# Side-chain changes in a minibinder against a PaaI family thioesterase

The target was a bacterial PaaI family thioesterase.

Target sequence: MEELDSRYERIIRLRSDPSTFYALLGMRVEKLEEGRSCMALPVEKKHLNAGGVVHGGALASLADAAIAAALATLMDLQRESMITVEMKINYLAPVREGLVRAEGEVIQKGKSIAVGEACLYDAGGKMVAKATATFMIRQRA

Starting binder: SLLDRLSDEQKERVFERANRRWLEAGGKPPAADGLAYLNVRGVVYVFPLDALDPDNPEDAIVLEAYRR

The two are predicted to dock like this:
Amino acid sequence: MEELDSRYERIIRLRSDPSTFYALLGMRVEKLEEGRSCMALPVEKKHLNAGGVVHGGALASLADAAIAAALATLMDLQRESMITVEMKINYLAPVREGLVRAEGEVIQKGKSIAVGEACLYDAGGKMVAKATATFMIRQRA
Amino acid sequence: SLLDRLSDEQKERVFERANRRWLEAGGKPPAADGLAYLNVRGVVYVFPLDALDPDNPEDAIVLEAYRR
């Protein structure tokens, strides 16, 4: 069995717990590396708005999760926690079915503040949304 | 390590097949204890262990490594 960094294991396990918001929406981690992530959301009927396209809230949730996962790869999760302070998202194209992938990346990380972005793609590789987010990093008690 | 028998490209193919099979099966997130990981030059690929095909020689190597 290949040795896994405990940060990456914790990131993945927390996002795989069936009682979480990640499981509620059906998000999964596909890839992790230093300061980067890829998360996927298989499209289901529950994600669609009244017009038959994936709800902006589902895309925003995926973007936030992807940036947070990327940031988590740079943190000591036993000593530090994060919260989203702000996120802006632009919806660039509709998604009706298939899969959405979010590629998250930390742009800048200080001691207390991090900035990241996510690009979201449909199954064909078309960018369907782009987000930027600011996170606050706090020490655990 | 059994996983050392796979090249980087073979590991990526294992991930891509598993990810495709997972999506075709309805895309539900696997439980944490049902996951496999493959490291390719510092990129950790994550996929369901039960999406591997024991009849595929590359997948079989990963399955054996995880069942030890």

None of these binders was made or assayed; all structures and binding effects are predictions.

## P48K/Y66W

Predicted binding strength for the P48K/Y66W variant was far lower than for the starting design. Binder P48 had grazed target R28, and Y66, in the second helix, had rested against target M1. The variant could not be placed reliably on the target. A lysine near R28 might have been repelled, but neither change was examined alone.

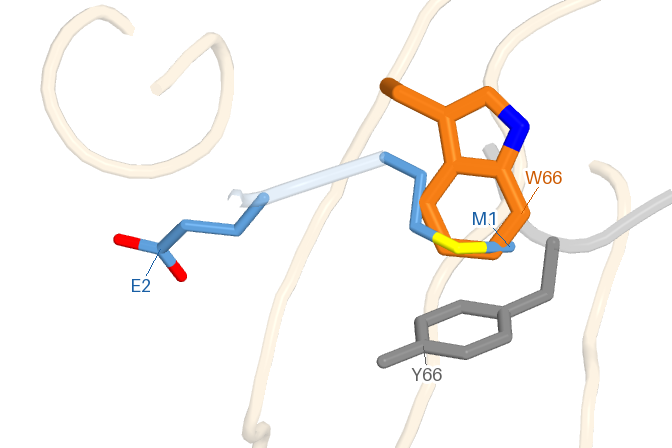
Y66W laid onto the earlier design's pose near target M1 and E2, with the old side chain gray, the new one orange and target residues blue. In every panel, a dashed line is a polar contact in that particular model; the discussion ignores those that don't recur across predictions.

## F15K/N19G

Variant F15K/N19G gave a predicted loss of affinity. In the binder's first helix, F15 had lain against target E30, while N19 had hydrogen-bonded to target R28 and E30. Neither replacement kept a steady contact, and binder L23 lost target P42. Glycine has no side chain for such bonds and tends to destabilize helices, although the lysine may also have contributed.

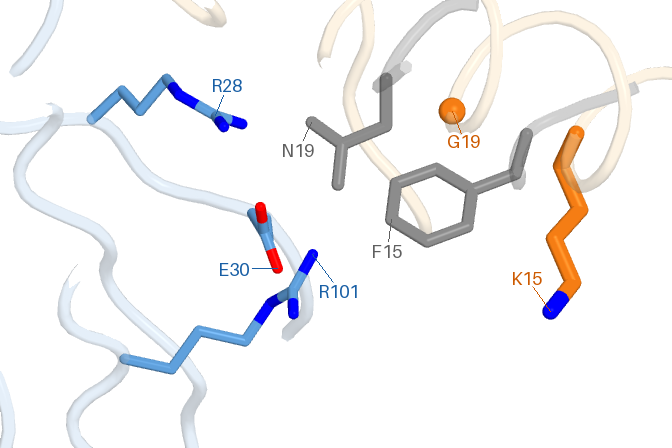
F15K and N19G with target R28, E30 and R101.

## V44L

The V44L substitution enhanced predicted affinity and was carried forward. In the binder's second strand, both residues touched target L4 and Y8 and formed a backbone hydrogen bond with target L32. Elsewhere, binder F15 gained target K31 and binder P29 gained target R28. The longer leucine may have seated the binder a little differently, though its own partners were unchanged.

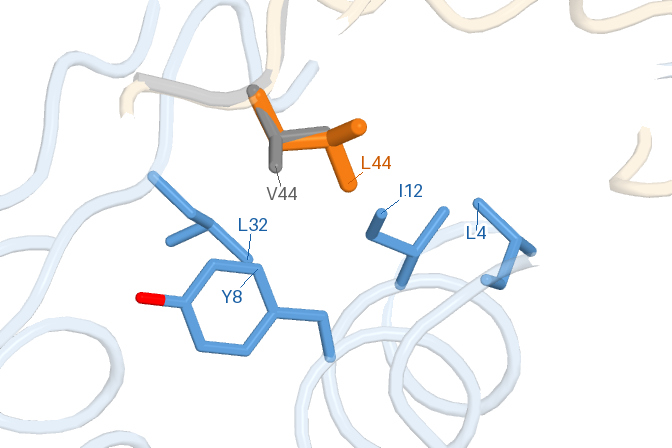
V44L with target L4, Y8, I12 and L32.

## D33E/Y37R

D33E/Y37R was a predicted gain for binding and became the best design so far. Y37, in the binder's first strand, had leaned on target L4 and I12. Arginine kept I12 and added a salt bridge to target E9, a plausible source of the gain. Binder loop position 33 had no steady partner before or after, but its contribution could not be separated. Binder P48 also settled against target R28, while N19 lost its bond to target E30.

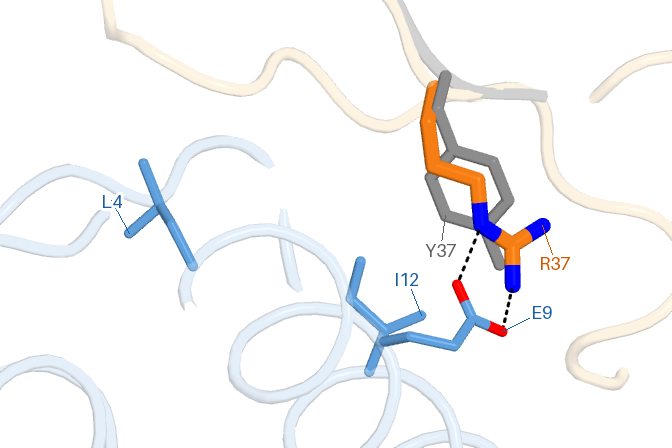
Y37R with target L4, E9 and I12.

## R37V

The computed consequence of R37V was weakened binding. Valine could not form the salt bridge to target E9 and only brushed target L4 and I12. Binder N19 recovered its bond to target E30, while P48 drew away from target R28. This single change supported the inference that a long, positive side chain suited position 37.

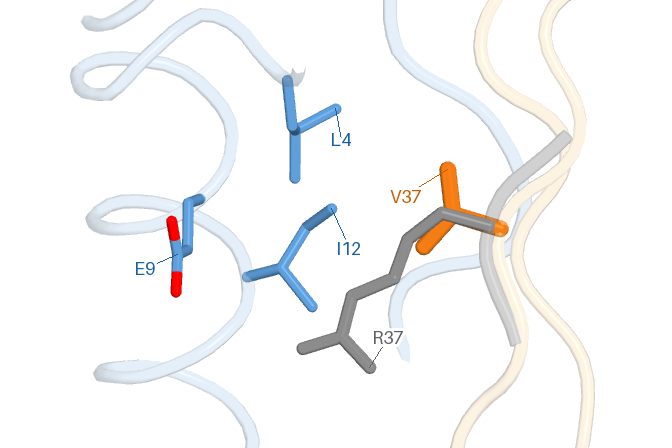
R37V with target L4, E9 and I12.

## A31V/F47Y

For A31V/F47Y, the prediction was sharply reduced binding. Binder loop residue A31 had skimmed target S16, whereas valine reached target P18. Strand position 47 stayed at the fringe of target R28, and binder P29 lost its contact with that arginine. These small shifts did not explain so large a loss.

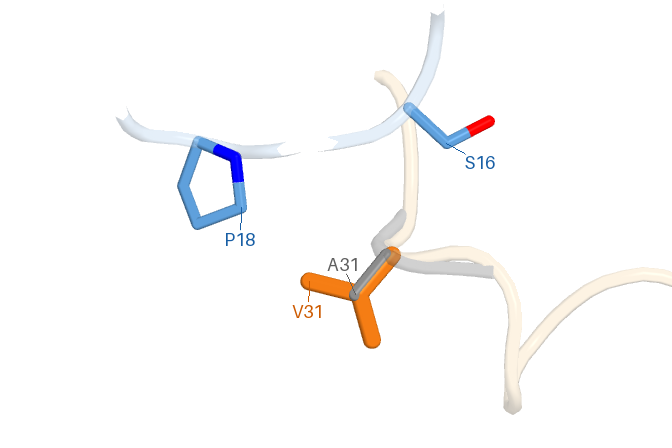
A31V with target S16 and P18.

## W22Q

Modelled binding strength for W22Q fell below that of the best design so far. The tryptophan, in the binder's first helix, had spanned target R28 and P42. Glutamine still touched R28 and hydrogen-bonded to it, but gave up P42. Binder P48 lost R28, as did the backbone of V46. One new polar bond apparently could not replace a broad aromatic face.

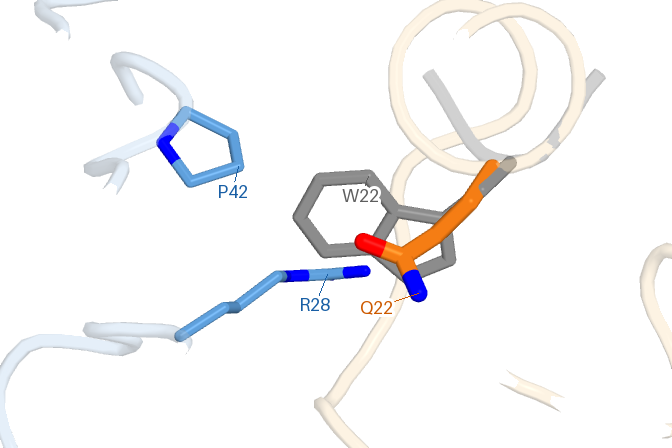
W22Q with target R28 and P42.

## P30L/L35Q

Variant P30L/L35Q showed a predicted drop in affinity. Leucine at binder loop position 30 pressed on target R28, which proline had only grazed. L35, in the first strand, had sat loosely by target I12, S16 and R28, and glutamine there hydrogen-bonded to S16. However, binder P29 lost target G26 and R28, so altering the loop may have cost more than the new contacts returned.

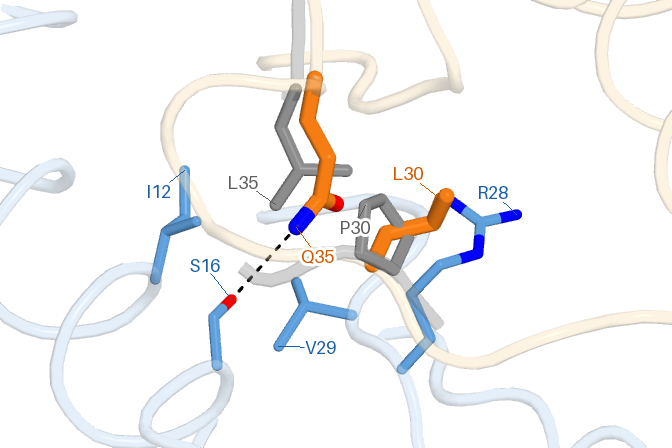
P30L and L35Q with target I12, S16, R28 and V29.

## Y45D

The Y45D substitution greatly reduced predicted affinity. The tyrosine, in the binder's second strand, had lain against target K31, and with aspartate no dependable binding arrangement emerged. Although opposite in charge to lysine, aspartate offers little surface for its hydrocarbon stem, favors strands poorly and might have been repelled by target E30.

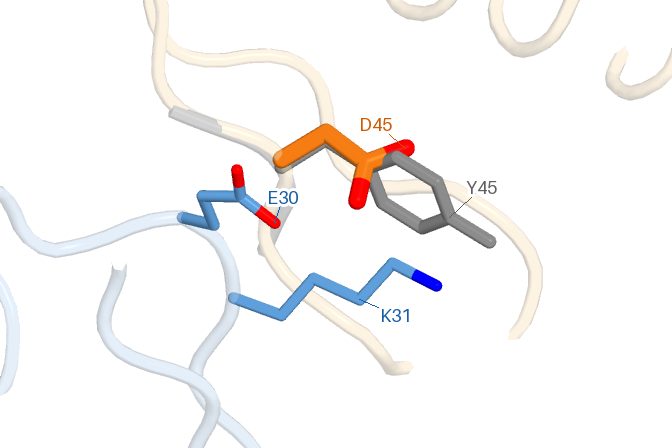
Y45D laid onto the earlier design's pose, with target E30 and K31.

## V43A

V43A was binding-neutral in the prediction and was not kept. The valine, in the binder's second strand, had touched target K31 and E33, and alanine retained only the latter. Binder R37 also lost target I12. Both lost contacts appeared dispensable in this setting.

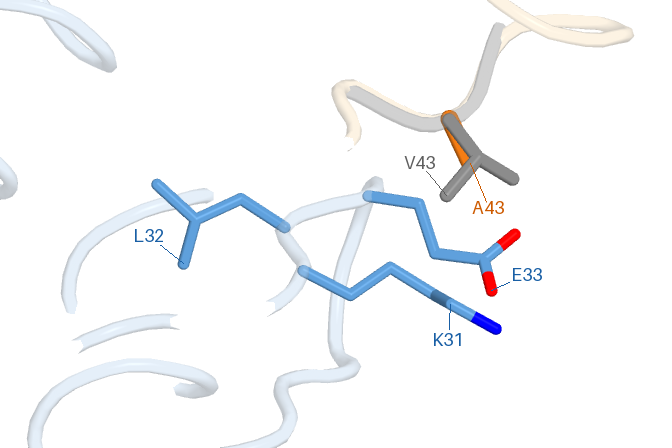
V43A with target K31, L32 and E33.

## F15Y/W22Y

The expected consequence of F15Y/W22Y was weaker binding. At binder position 15, tyrosine kept target K31 but lost E30; at position 22, it kept target R28 but lost P42. Binder L23 lost P42 as well. Both changes preserved an aromatic ring, so the helix seemed to depend on ring size or polarity at one or both sites.

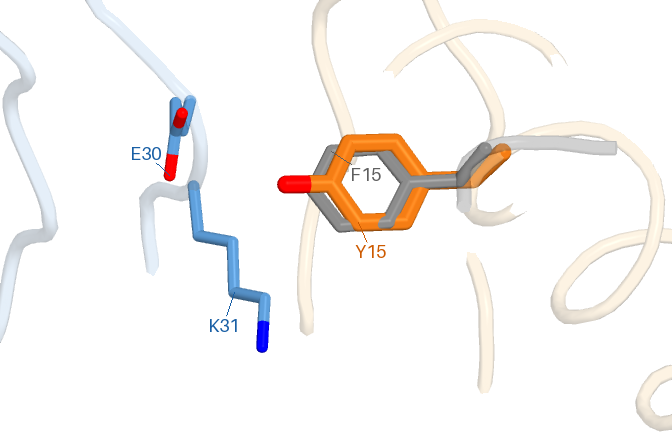
F15Y with target E30 and K31.

## L35K

For L35K, the predicted call was a steep reduction in binding. Binder L35 had made only glancing contact with target I12, S16 and R28, yet the lysine variant had no trustworthy placement. A positive charge near R28, or the loss of a leucine supporting the binder's fold, could have been responsible.

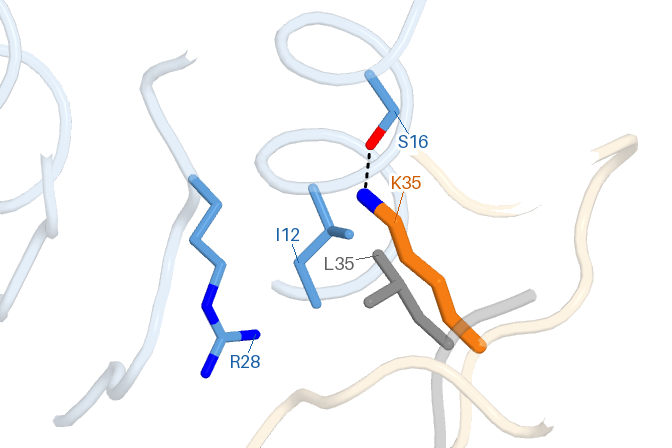
L35K with target I12, S16 and R28.

## L44M

Predicted binding strength for L44M was lower than for the best design so far. Like leucine, the binder's methionine touched target Y8 and L32 and kept the backbone bond to L32. The contacts did not account for the loss, though a flexible, unbranched chain may have been costlier to hold in place.

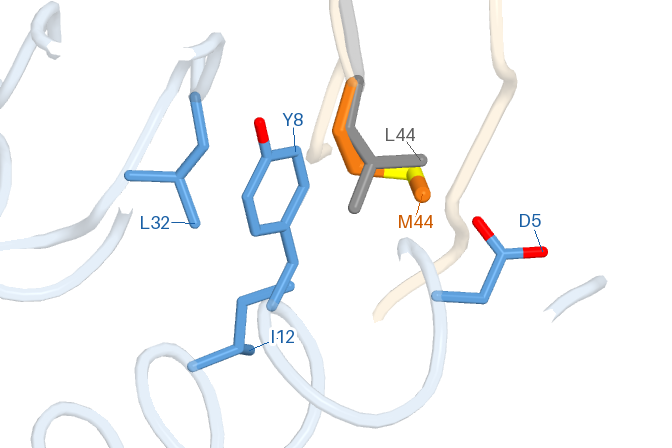
L44M with target D5, Y8, I12 and L32.

## F47L

Variant F47L produced a predicted affinity gain and was adopted. Both side chains, in the binder's second strand, only skirted target R28, and binder P29 lost its contact with that residue. No new contact explained the gain; leucine may have fitted better within the binder itself.

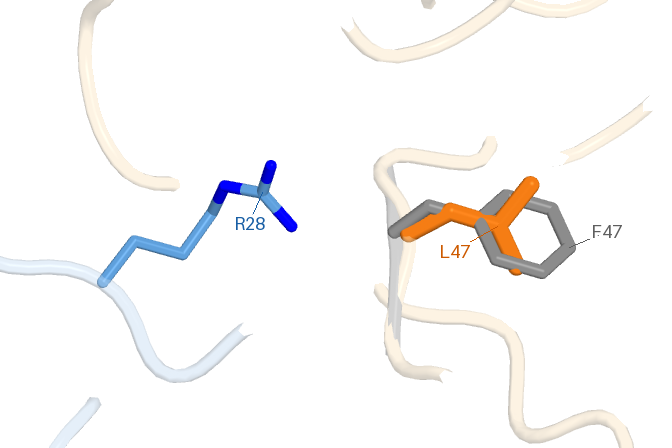
F47L with target R28.

## V46F

The V46F substitution was neutral with respect to predicted affinity, and valine was retained. Binder V46 touched target I12, V29 and E30, and its backbone bonded to R28 and E30. Phenylalanine kept all of these and reached target K31 and L32, while binder P29 gained target R28 and L35 gained target I12. The site evidently had room for a ring, but the extra contact brought no computed benefit.

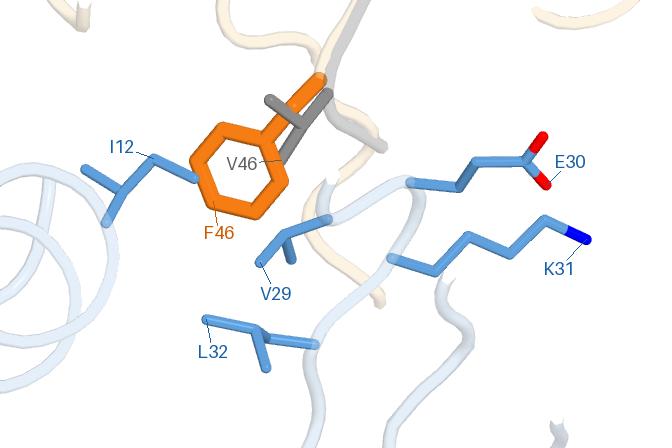
V46F with target I12, V29, E30, K31 and L32.

## L44V

L44V was predicted to be binding-neutral, so leucine stayed. Both binder residues touched target Y8 and kept the backbone bond to target L32. This reversal did not undo the earlier gain from V44L, suggesting that leucine's advantage depended on the surrounding sequence or was less secure than it first appeared.

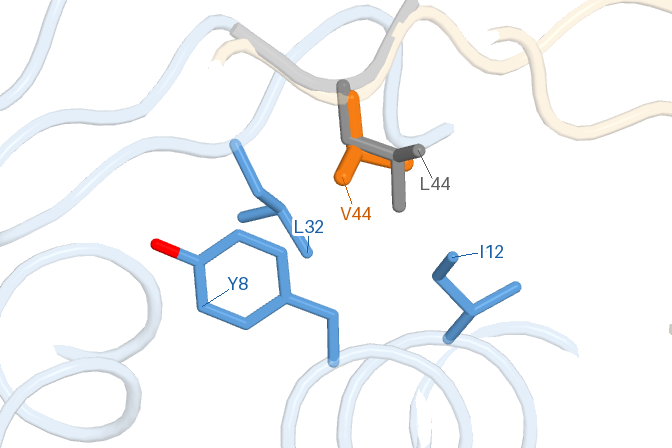
L44V with target Y8, I12 and L32.

## P29L/A32D

The modelled consequence of P29L/A32D was much weaker binding. In the binder's loop, P29 had nestled against target G26 and M27, whereas leucine met target A23 and R28. Aspartate kept alanine's contact with target R13 but brought a negative charge close to target E9. Binder E33 lost a salt bridge it had by then formed with R13, and R37 moved away from the like charge of R13. Repulsion from E9, a displaced loop or both could explain the result.

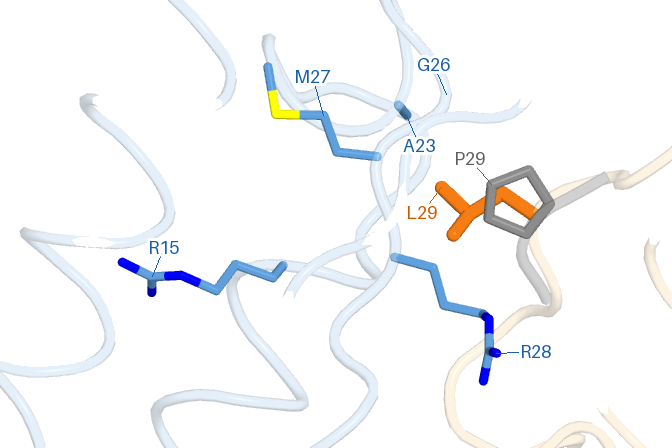
P29L with target R15, A23, G26, M27 and R28.

## F15Y/G42A

For F15Y/G42A, the prediction was severely reduced binding. Binder F15 had covered target E30 and K31, and loop residue G42 had lain at the edge of target L32 and E33. The variant yielded no credible bound structure. F15Y had earlier appeared in a variant that still docked, which cast suspicion on losing glycine's backbone freedom, without proving it.

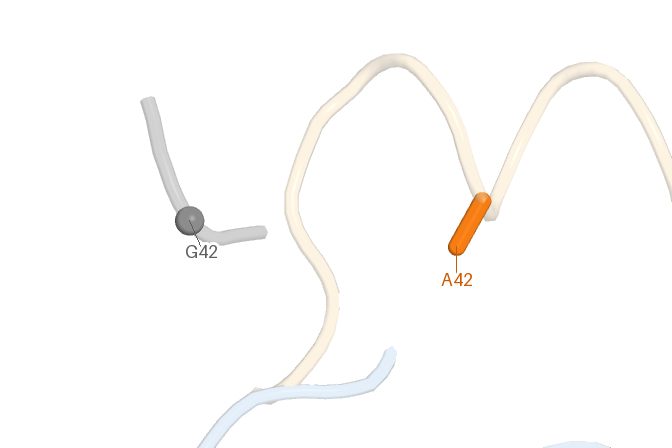
G42A laid onto the earlier design's pose, with no target residue close enough to be drawn.

## A31I

Predicted binding strength for A31I was level with the best design so far, and alanine remained. Like valine earlier, isoleucine extended from the binder's loop to target P18, whereas alanine had only skimmed target S16. Its tolerance hinted that F47Y caused the loss in A31V/F47Y, although that change was never isolated.

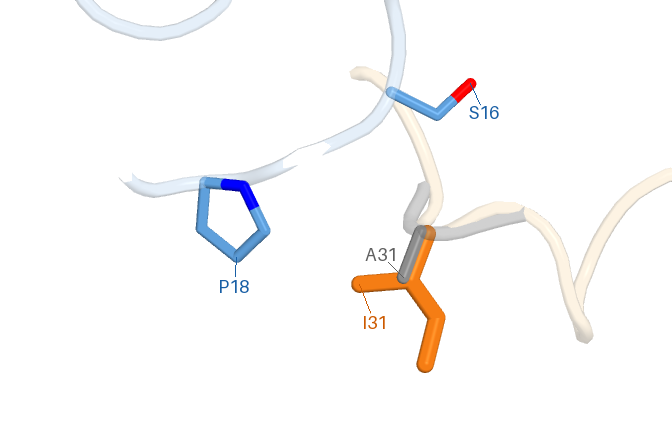
A31I with target S16 and P18.

## What the target wants from a binder

The best design overall carried D33E, Y37R, V44L and F47L. It was predicted to bind far better than the starting design, with a confidently modelled interface.

Final binder: SLLDRLSDEQKERVFERANRRWLEAGGKPPAAEGLARLNVRGVLYVLPLDALDPDNPEDAIVLEAYRR

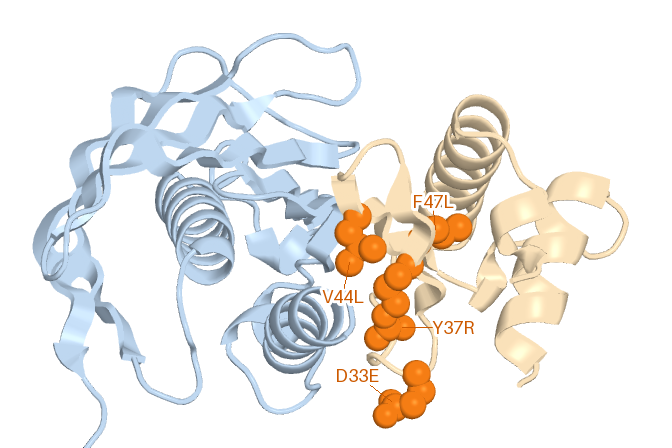
The whole final complex, with the target pale blue, the binder pale orange and side chains that differ from the start shown as orange spheres.

The predictions favored a binder strand bonded along the target's R28–L32 strand through the backbones of binder positions 44 and 46. Leucine or valine suited position 44, valine or phenylalanine suited 46, and Y45 covered target K31. Leucine was preferred over phenylalanine at 47, while positions 31 and 43 tolerated a change in size.

In the binder's first helix, the predictions favored the large ring of W22 over target R28 and P42, accompanied by F15 against target E30 and K31, N19 bonded to target R28, and L23 against target P42 and L99. They also favored a positive side chain at binder position 37 to pair with target E9, while binder E33 paired with target R13.

Changes to avoid, by these predictions, were aspartate at binder position 45, lysine at 35, methionine at 44, valine at 37 and glutamine at 22. Replacing F15, P29, P30, G42 or P48 also went with predicted losses, although only in paired changes. Added contacts alone were a poor guide to predicted affinity.